Shaping a minibinder against a bacterial ACB domain-containing protein

A tyrosine is the landmark of this site on a bacterial ACB domain-containing protein. It shares a helix with an isoleucine and a glutamate, next to a loop bearing a phenylalanine. All structures and binding outcomes here are computed predictions, and none has been measured.

Target: MSDLQARFDQAQIDVKGLSERPANMTLLRLYALYKQGAEGDAHGDKPGFTDIVGRYKFEAWEGLKGTLQDEAKQKYIDLVEELKSGATT

Starting binder: SIKKIIKKIIEKLIKIFKKIIKKVLDKIIKNKPEPHAEGARILYKIFKDFIEEVKKRLDKAEKTGGSVEKYLELLKMFVKTFLEFLKYFLELLQ

Backbone model:
Amino acid sequence: MSDLQARFDQAQIDVKGLSERPANMTLLRLYALYKQGAEGDAHGDKPGFTDIVGRYKFEAWEGLKGTLQDEAKQKYIDLVEELKSGATT
Amino acid sequence: SIKKIIKKIIEKLIKIFKKIIKKVLDKIIKNKPEPHAEGARILYKIFKDFIEEVKKRLDKAEKTGGSVEKYLELLKMFVKTFLEFLKYFLELLQ
């Protein structure tokens, strides 16, 4: 397991331990960075046209198209660290 | 016919619903910080895609001789999903 992968995995644990729940748009960005880091560019079938939340998540992930997996992992880690320090919400 | 009436209702609702969402979107962009504004732009893209799907299903029902039940189901789905969109947009405006 690479050092980056270990830090990515730890950040996923850390985000669950935050004292304050992140803002909804920050949660959406965390989701998108997680998917891009774990699976790369958005793929698979879009959720149905009436599944608004699912579409929201898919569009956020799709918006990261072209971001390298390791780059997305690092951005995820950075965002979690900002949340832990109170630098963002 | 009943099919023609339902079709006209859907077409009028498309125009009305687009105006409502655009007005709420504009208020979010003008009055809320960038995370809310960005979320609203994404939601608006999803809404536009939904409207195009409604138009496509309406056209298909007409071309294939869809039943009254098909038109009514489309209307029900359209109104229900629009109300969900409006709820999410209003939450961003809040």
């Amino acid at each position: 397991m690479s050092d980056l992968q270990a830090r990515f995995d730890q950040a996923q644990i850390d985000v669950k331990g935050l004292s304050e729940r992140p803002a909804n748009m920050t949660l959406l960005r965390l989701y998108a960075l997680y998917k891009q880091g774990a699976e790369g560019d958005a793929h698979g079938d879009k959720p149905g046209f009436t599944d608004i939340v699912g579409r929201y998540k898919f569009e956020a992930w799709e918006g990261l198209k072209g971001t390298l997996q390791d780059e997305a992992k690092q951005k995820y880690i950075d965002l979690v660290e900002e949340l832990k320090s109170g630098a963002t919400t | 016919s009943i099919k023609k009436i339902i079709k006209k209702i859907i077409e009028k609702l498309i125009k009305i619903f687009k105006k409502i969402i655009k007005k709420v979107l504009d208020k979010i962009i003008k009055n809320k910080p960038e995370p809310h504004a960005e979320g609203a732009r994404i939601l608006y893209k999803i809404f536009k895609d939904f409207i195009e799907e409604v138009k496509k299903r309406l056209d298909k029902a007409e071309k294939t001789g869809g039943s009254v039940e098909k038109y009514l189901e489309l209307l029900k789905m359209f109104v229900k999903t629009f109300l969900e969109f409006l709820k999410y947009f209003l939450e961003l405006l809040q």

The 94-residue binder meets the target with its second and third helices. Helix 2 runs across target Y56 and E59 to F49, while helix 3 covers target T50 and I52. Each candidate is compared with its parent, the best design so far, and its mutations carry forward only if it becomes the new parent. Mutations always refer to the binder.

G39N/F50N is expected to be a far weaker binder. In the parent's helix 2, the backbone of G39 hydrogen-bonds to target Y56, and F50 rests against target F49. The candidate cannot be placed reliably on the target. Asparagine may crowd the glycine's space, be too polar to replace the ring, or both.

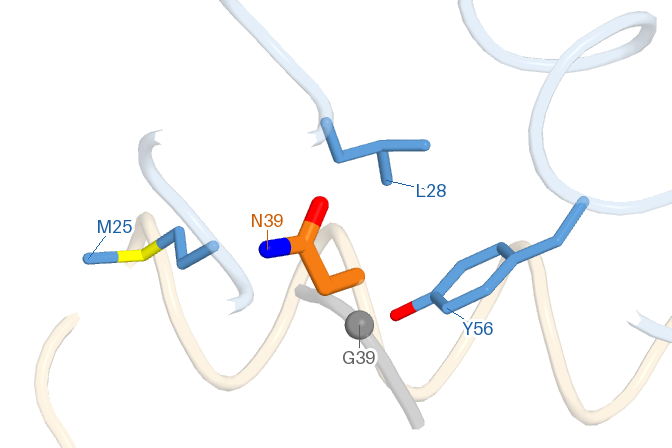
G39N near target M25, L28 and Y56, with the old side chain gray, the new one orange and target residues blue. Here and below, any dashes link polar atoms that lie close in one sampled model; the text follows the consensus of the predictions, so the two can differ.

For V24I/I46V the predicted effect is positive, and this becomes the parent. Position 24, in helix 1, makes no lasting target contact either way. In helix 2, the smaller V46 keeps target R55 and E59 but releases Y56. Binder I42 now reaches target A60, and binder R57 and M77 reach target F49, so trimming one carbon may let the helices settle closer.

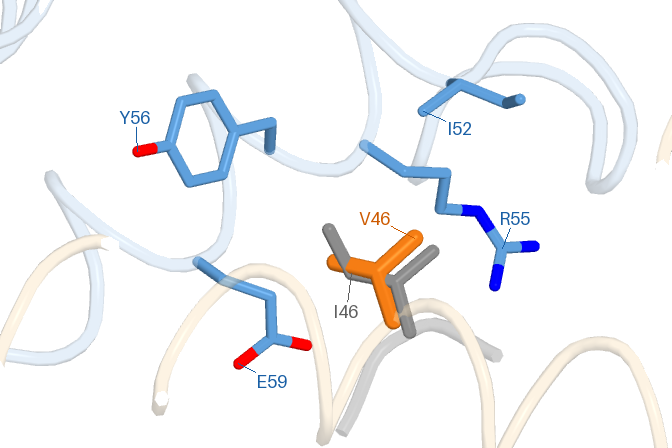
I46V beside target I52, R55, Y56 and E59.

G39I/L92V is inferior by the score. I39 touches target M25 and L28 but gives up the backbone hydrogen bond to Y56, while shortening L92 in helix 3 loses its contact with target M25. The new packing apparently does not repay these losses.

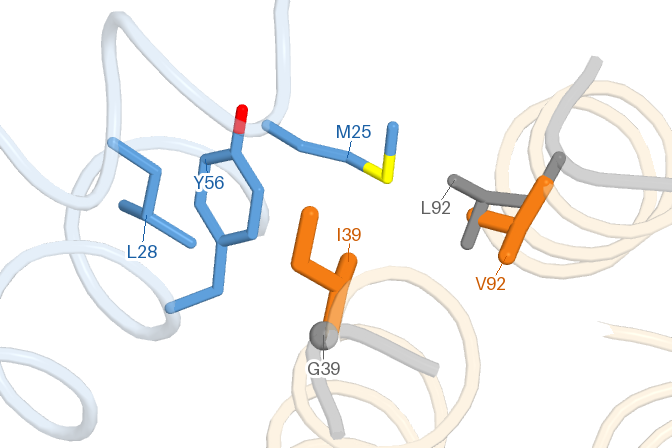
G39I and L92V with target M25, L28 and Y56.

The predicted effect of L43W/K45Y is strongly negative. In the parent, these helix 2 residues supply packing against target Y56 and a salt bridge to target E59, respectively. No dependable arrangement emerges for the candidate. Tryptophan may be too bulky, and tyrosine lacks the charge for a salt bridge.

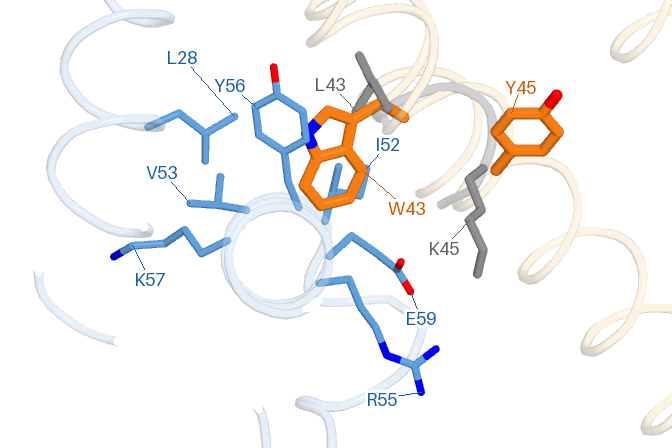
L43W and K45Y laid onto the parent's pose, with target residues including Y56 and E59.

T81Y/E84V scores about level with the parent, which stays. In helix 3, Y81 keeps threonine's contact with target T50 but loses I52, while V84 packs against that isoleucine, which glutamate only grazed. The two changes may offset each other.

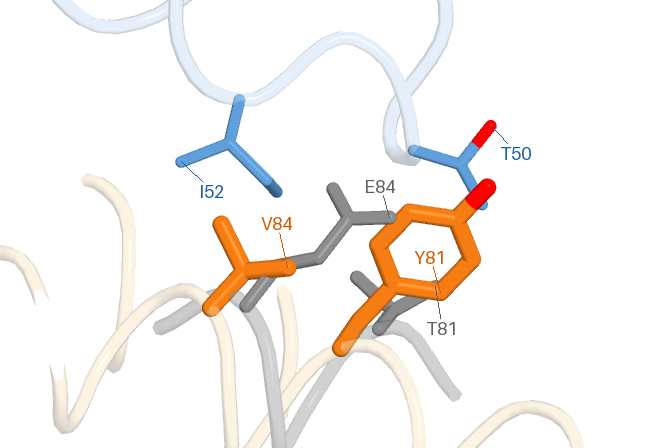
T81Y and E84V next to target T50 and I52.

Y88H has an essentially neutral predicted effect and is not kept. The helix 3 tyrosine touches target I52 and V53, whereas the smaller histidine touches only I52. The V53 contact therefore seems to contribute little in this parent.

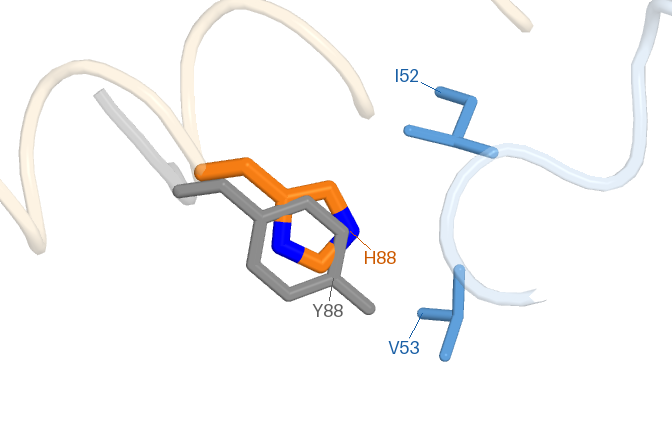
Y88H facing target I52 and V53.

I24V/R57N is expected to bind about as well as the parent, which is retained. Position 24 stays off the interface, and N57 in helix 2 only brushes target F49, where arginine lay against the ring. Since this candidate undoes V24I, it hints that I46V drove the earlier gain, though neither is tested alone.

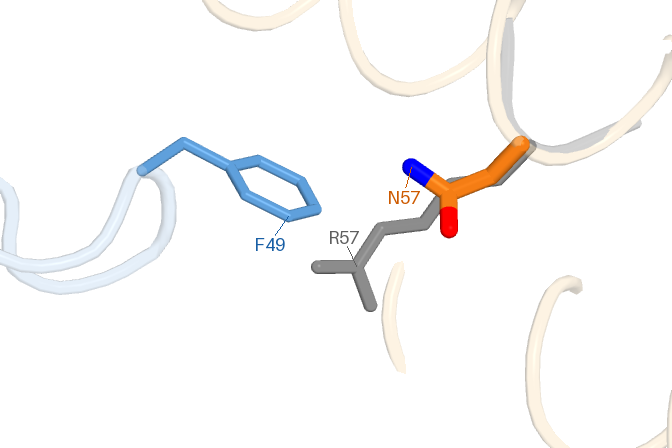
R57N alongside target F49.

K60E/M77I is superior by the score and becomes the parent. Position 60 in helix 2 has no stable target contact as either residue. In helix 3, I77 only skims target F49 and T50, which methionine packed against. Binder P35 gains target M25 as binder L92 loses it, and binder I42 loses target E59 and A60. These contacts do not explain the gain.

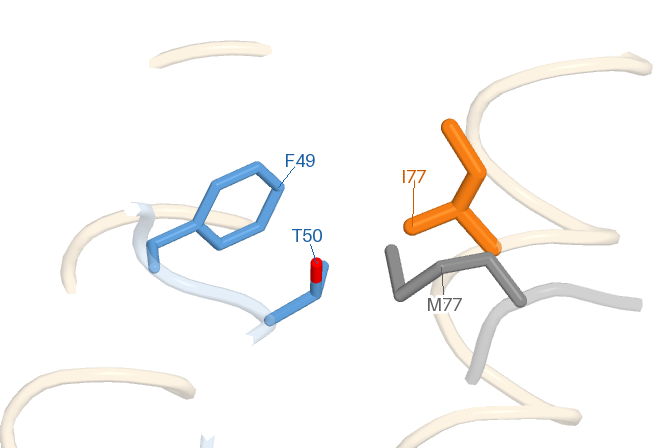
M77I near target F49 and T50.

K45R/T81V is expected to be a weaker binder. R45 preserves the salt bridge to target E59 and adds packing there, and V81 touches target T50 and I52 just as threonine does. The contacts offer no clear cause.

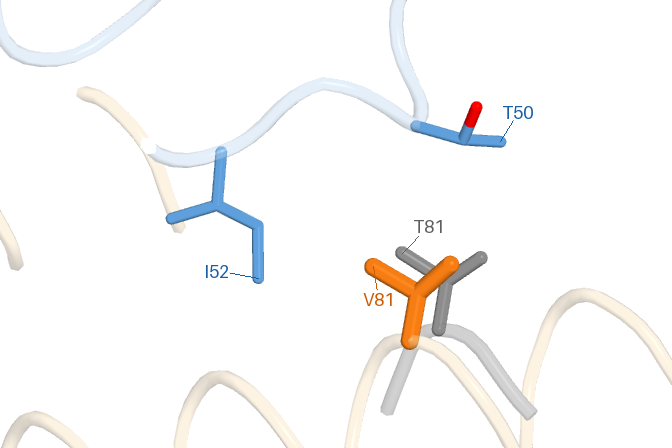
T81V with target T50 and I52.

With K48Q/T81V the score hardly moves, and the parent stands. Position 48 in helix 2 does not engage the target before or after, and V81 again keeps threonine's partners. Because both candidates share T81V, K45R is the likelier cause of the previous decline, although arginine conserves the charge.

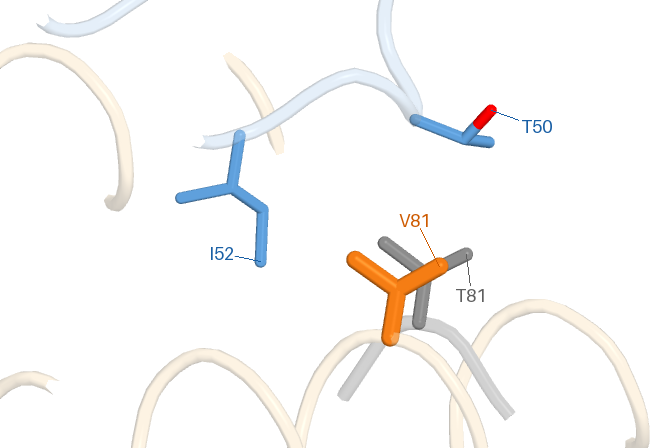
T81V in this candidate, beside target T50 and I52.

F85H has a positive predicted effect and is carried forward. Both rings pack from helix 3 against target I52. Elsewhere, binder I42 gains target L28, E59 and A60, while the binder loses the G39 hydrogen bond, the K45 salt bridge and the P35 contact. This single mutation earns the credit, perhaps because a smaller, more polar ring lets the helices sit differently.

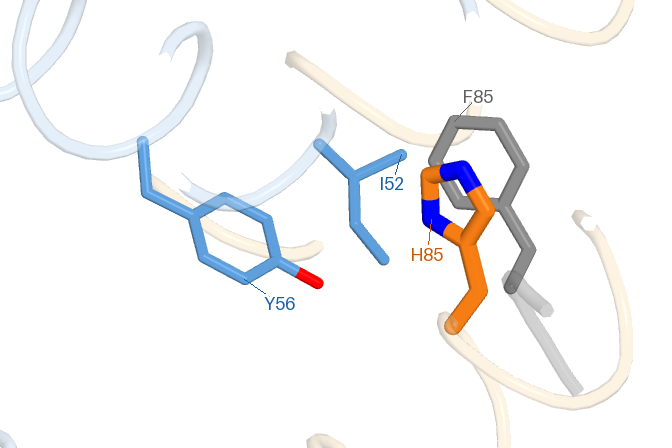
F85H beside target I52 and Y56.

R41Y/L92I is far inferior by the score. In helix 2, R41 forms a salt bridge with target E59, whereas tyrosine finds no steady partner. I92 keeps target M25 and adds Y56. Binder E38 and K45 gain salt bridges to target R29 and E59, and binder H85 gains a hydrogen bond to target Y56. Losing the arginine may outweigh all this, though branching near the backbone at position 92 could also cost.

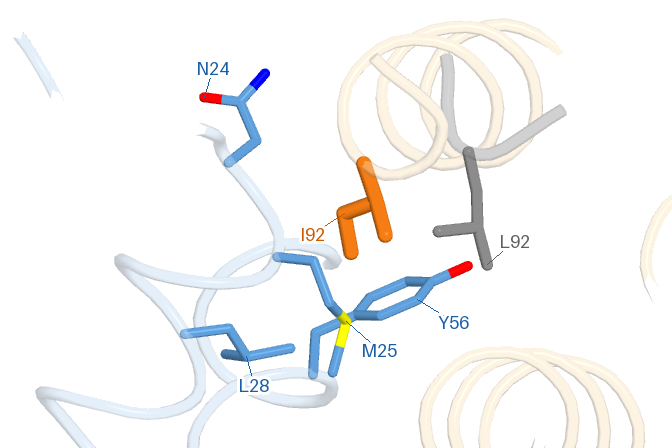
L92I with target N24, M25, L28 and Y56, the parent laid onto the candidate's pose.

For T81Y/Y88F the predicted effect is negative. Y81 packs against target F49 and T50, which threonine only grazes in this parent, and F88 retains target I52, V53 and Y56. Helix 2 gains some contacts, but its I42 loses target L28 and its L43 loses target Y56. Bulk at position 81 was tolerated earlier alongside E84V, so the changed context or the missing hydroxyl at 88 may matter.

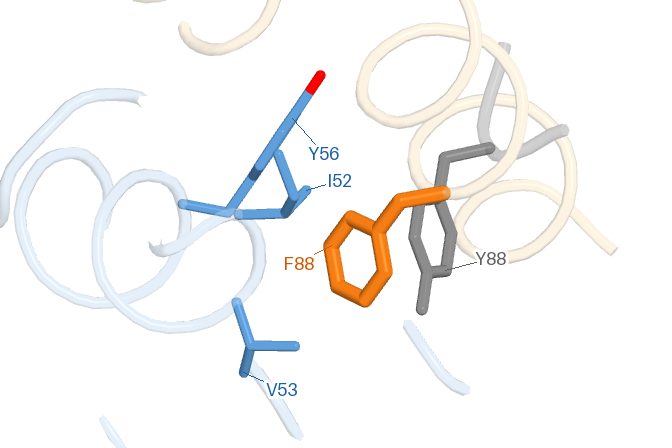
Y88F against target I52, V53 and Y56.

V46N/R57M is expected to be a much weaker binder. The parent's V46 lies against target R55 and Y56, and its R57 against target F49, but the candidate has no trustworthy docked position. Since position 57 tolerated asparagine earlier, suspicion falls on V46N, as burying an amide without hydrogen-bond partners is costly.

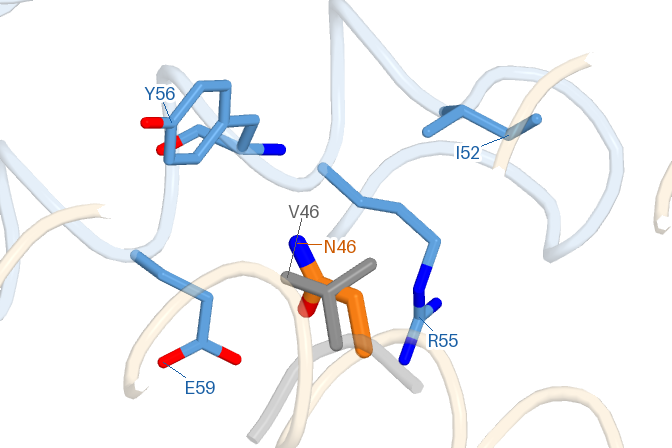
V46N among target I52, R55, Y56 and E59.

P35E/I42L is expected to be a stronger binder and becomes the parent. Position 35, early in helix 2, holds no target contact either way. L42 keeps target Y56, E59 and A60 but lets go of L28. Binder E38 gains target M25, and binder R41 hydrogen-bonds to the backbone of target E59, although binder L43 loosens from target Y56 and binder D49 nears the like-charged target E59. Both new residues generally favor helices more than those they replace, which may help.

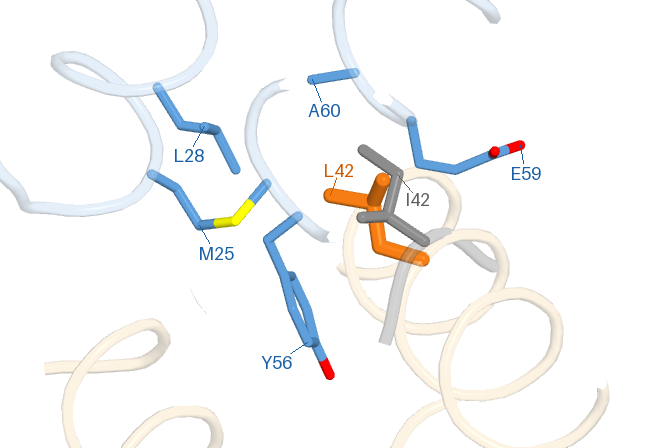
I42L with target M25, L28, Y56, E59 and A60.

E34K/R57K comes out inferior by the score. Position 34 in helix 2 remains off the interface, and K57 still lies against target F49. Some packing is gained elsewhere, but binder E38 leaves target M25, binder R41 loses its hydrogen bond, and binder D49 loses a salt bridge to target K46. The mutations may act indirectly by shifting the helix.

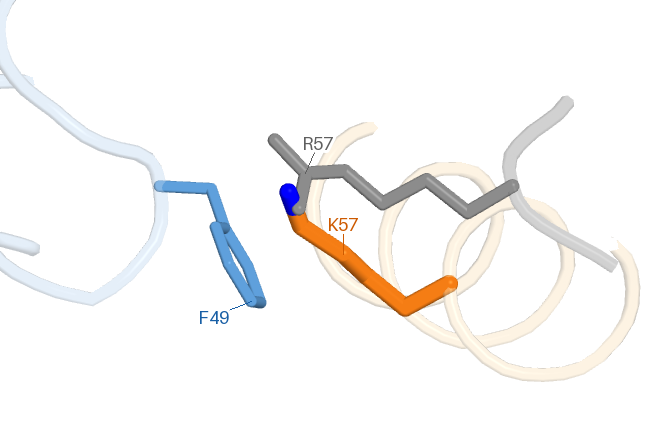
R57K next to target F49.

E38D/L43I has a large negative predicted effect. The shorter D38 no longer reaches target M25, while position 43 touches target Y56 only lightly either way. Binder R41 loses its hydrogen bond, and binder T81 and L92 lose target T50 and L28. Aspartate and isoleucine are poorer helix formers than glutamate and leucine, so these conservative-looking swaps may unsettle helix 2.

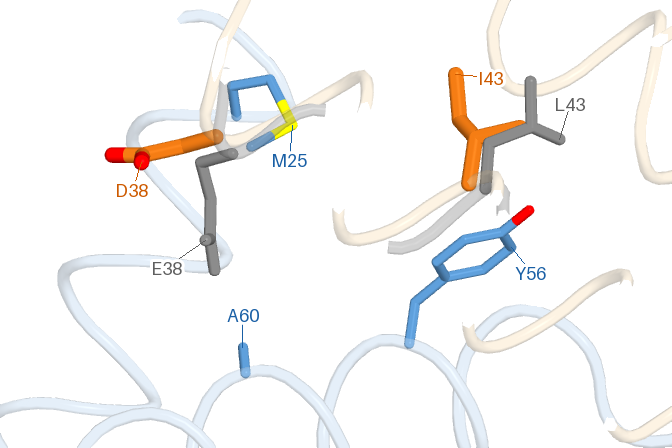
E38D and L43I near target M25, Y56 and A60.

The best design carries V24I/P35E/I42L/I46V/K60E/M77I/F85H. It is far superior to the start by the score, and its interface is predicted with confidence.

Final binder: SIKKIIKKIIEKLIKIFKKIIKKILDKIIKNKPEEHAEGARLLYKVFKDFIEEVKKRLDEAEKTGGSVEKYLELLKIFVKTFLEHLKYFLELLQ

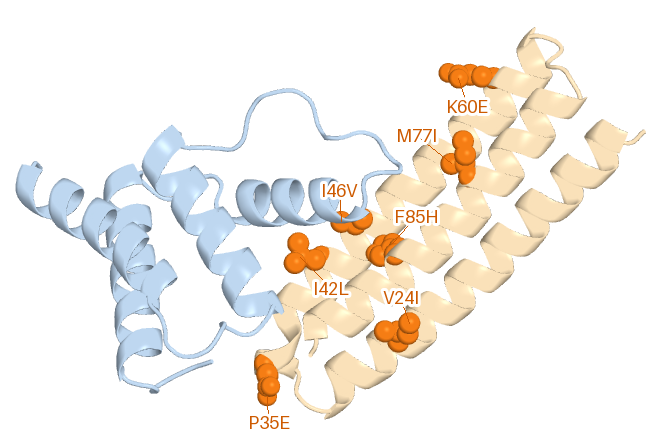
The final complex, with the target pale blue, the binder pale orange and side chains that differ from the start as orange spheres.

The predictions favor a binder that surrounds target Y56. On helix 2, this means moderate aliphatic side chains, L42 and V46, with R41 and K45 forming salt bridges to target E59. At one end, binder E38 reaches target M25. At the other, binder D49 pairs with target K46, and binder F50, E53 and R57 gather around target F49, joined by I77 from helix 3.

Further along helix 3, they favor a compact T81 over target T50 and I52, a histidine at 85 that packs against target I52 and hydrogen-bonds to Y56, and a ring at 88. Binder L92 covers target N24, M25, L28 and Y56, and binder E91 and L92 add hydrogen bonds involving the backbone at that edge.

The predictions discourage enlarging binder G39, placing polar residues at 46 or 50, replacing the charges at 41 or 45 with tyrosine, shortening E38, and exchanging the leucines at 43 or 92. Each of these warnings comes from paired mutations, so the blame on any one position remains an inference.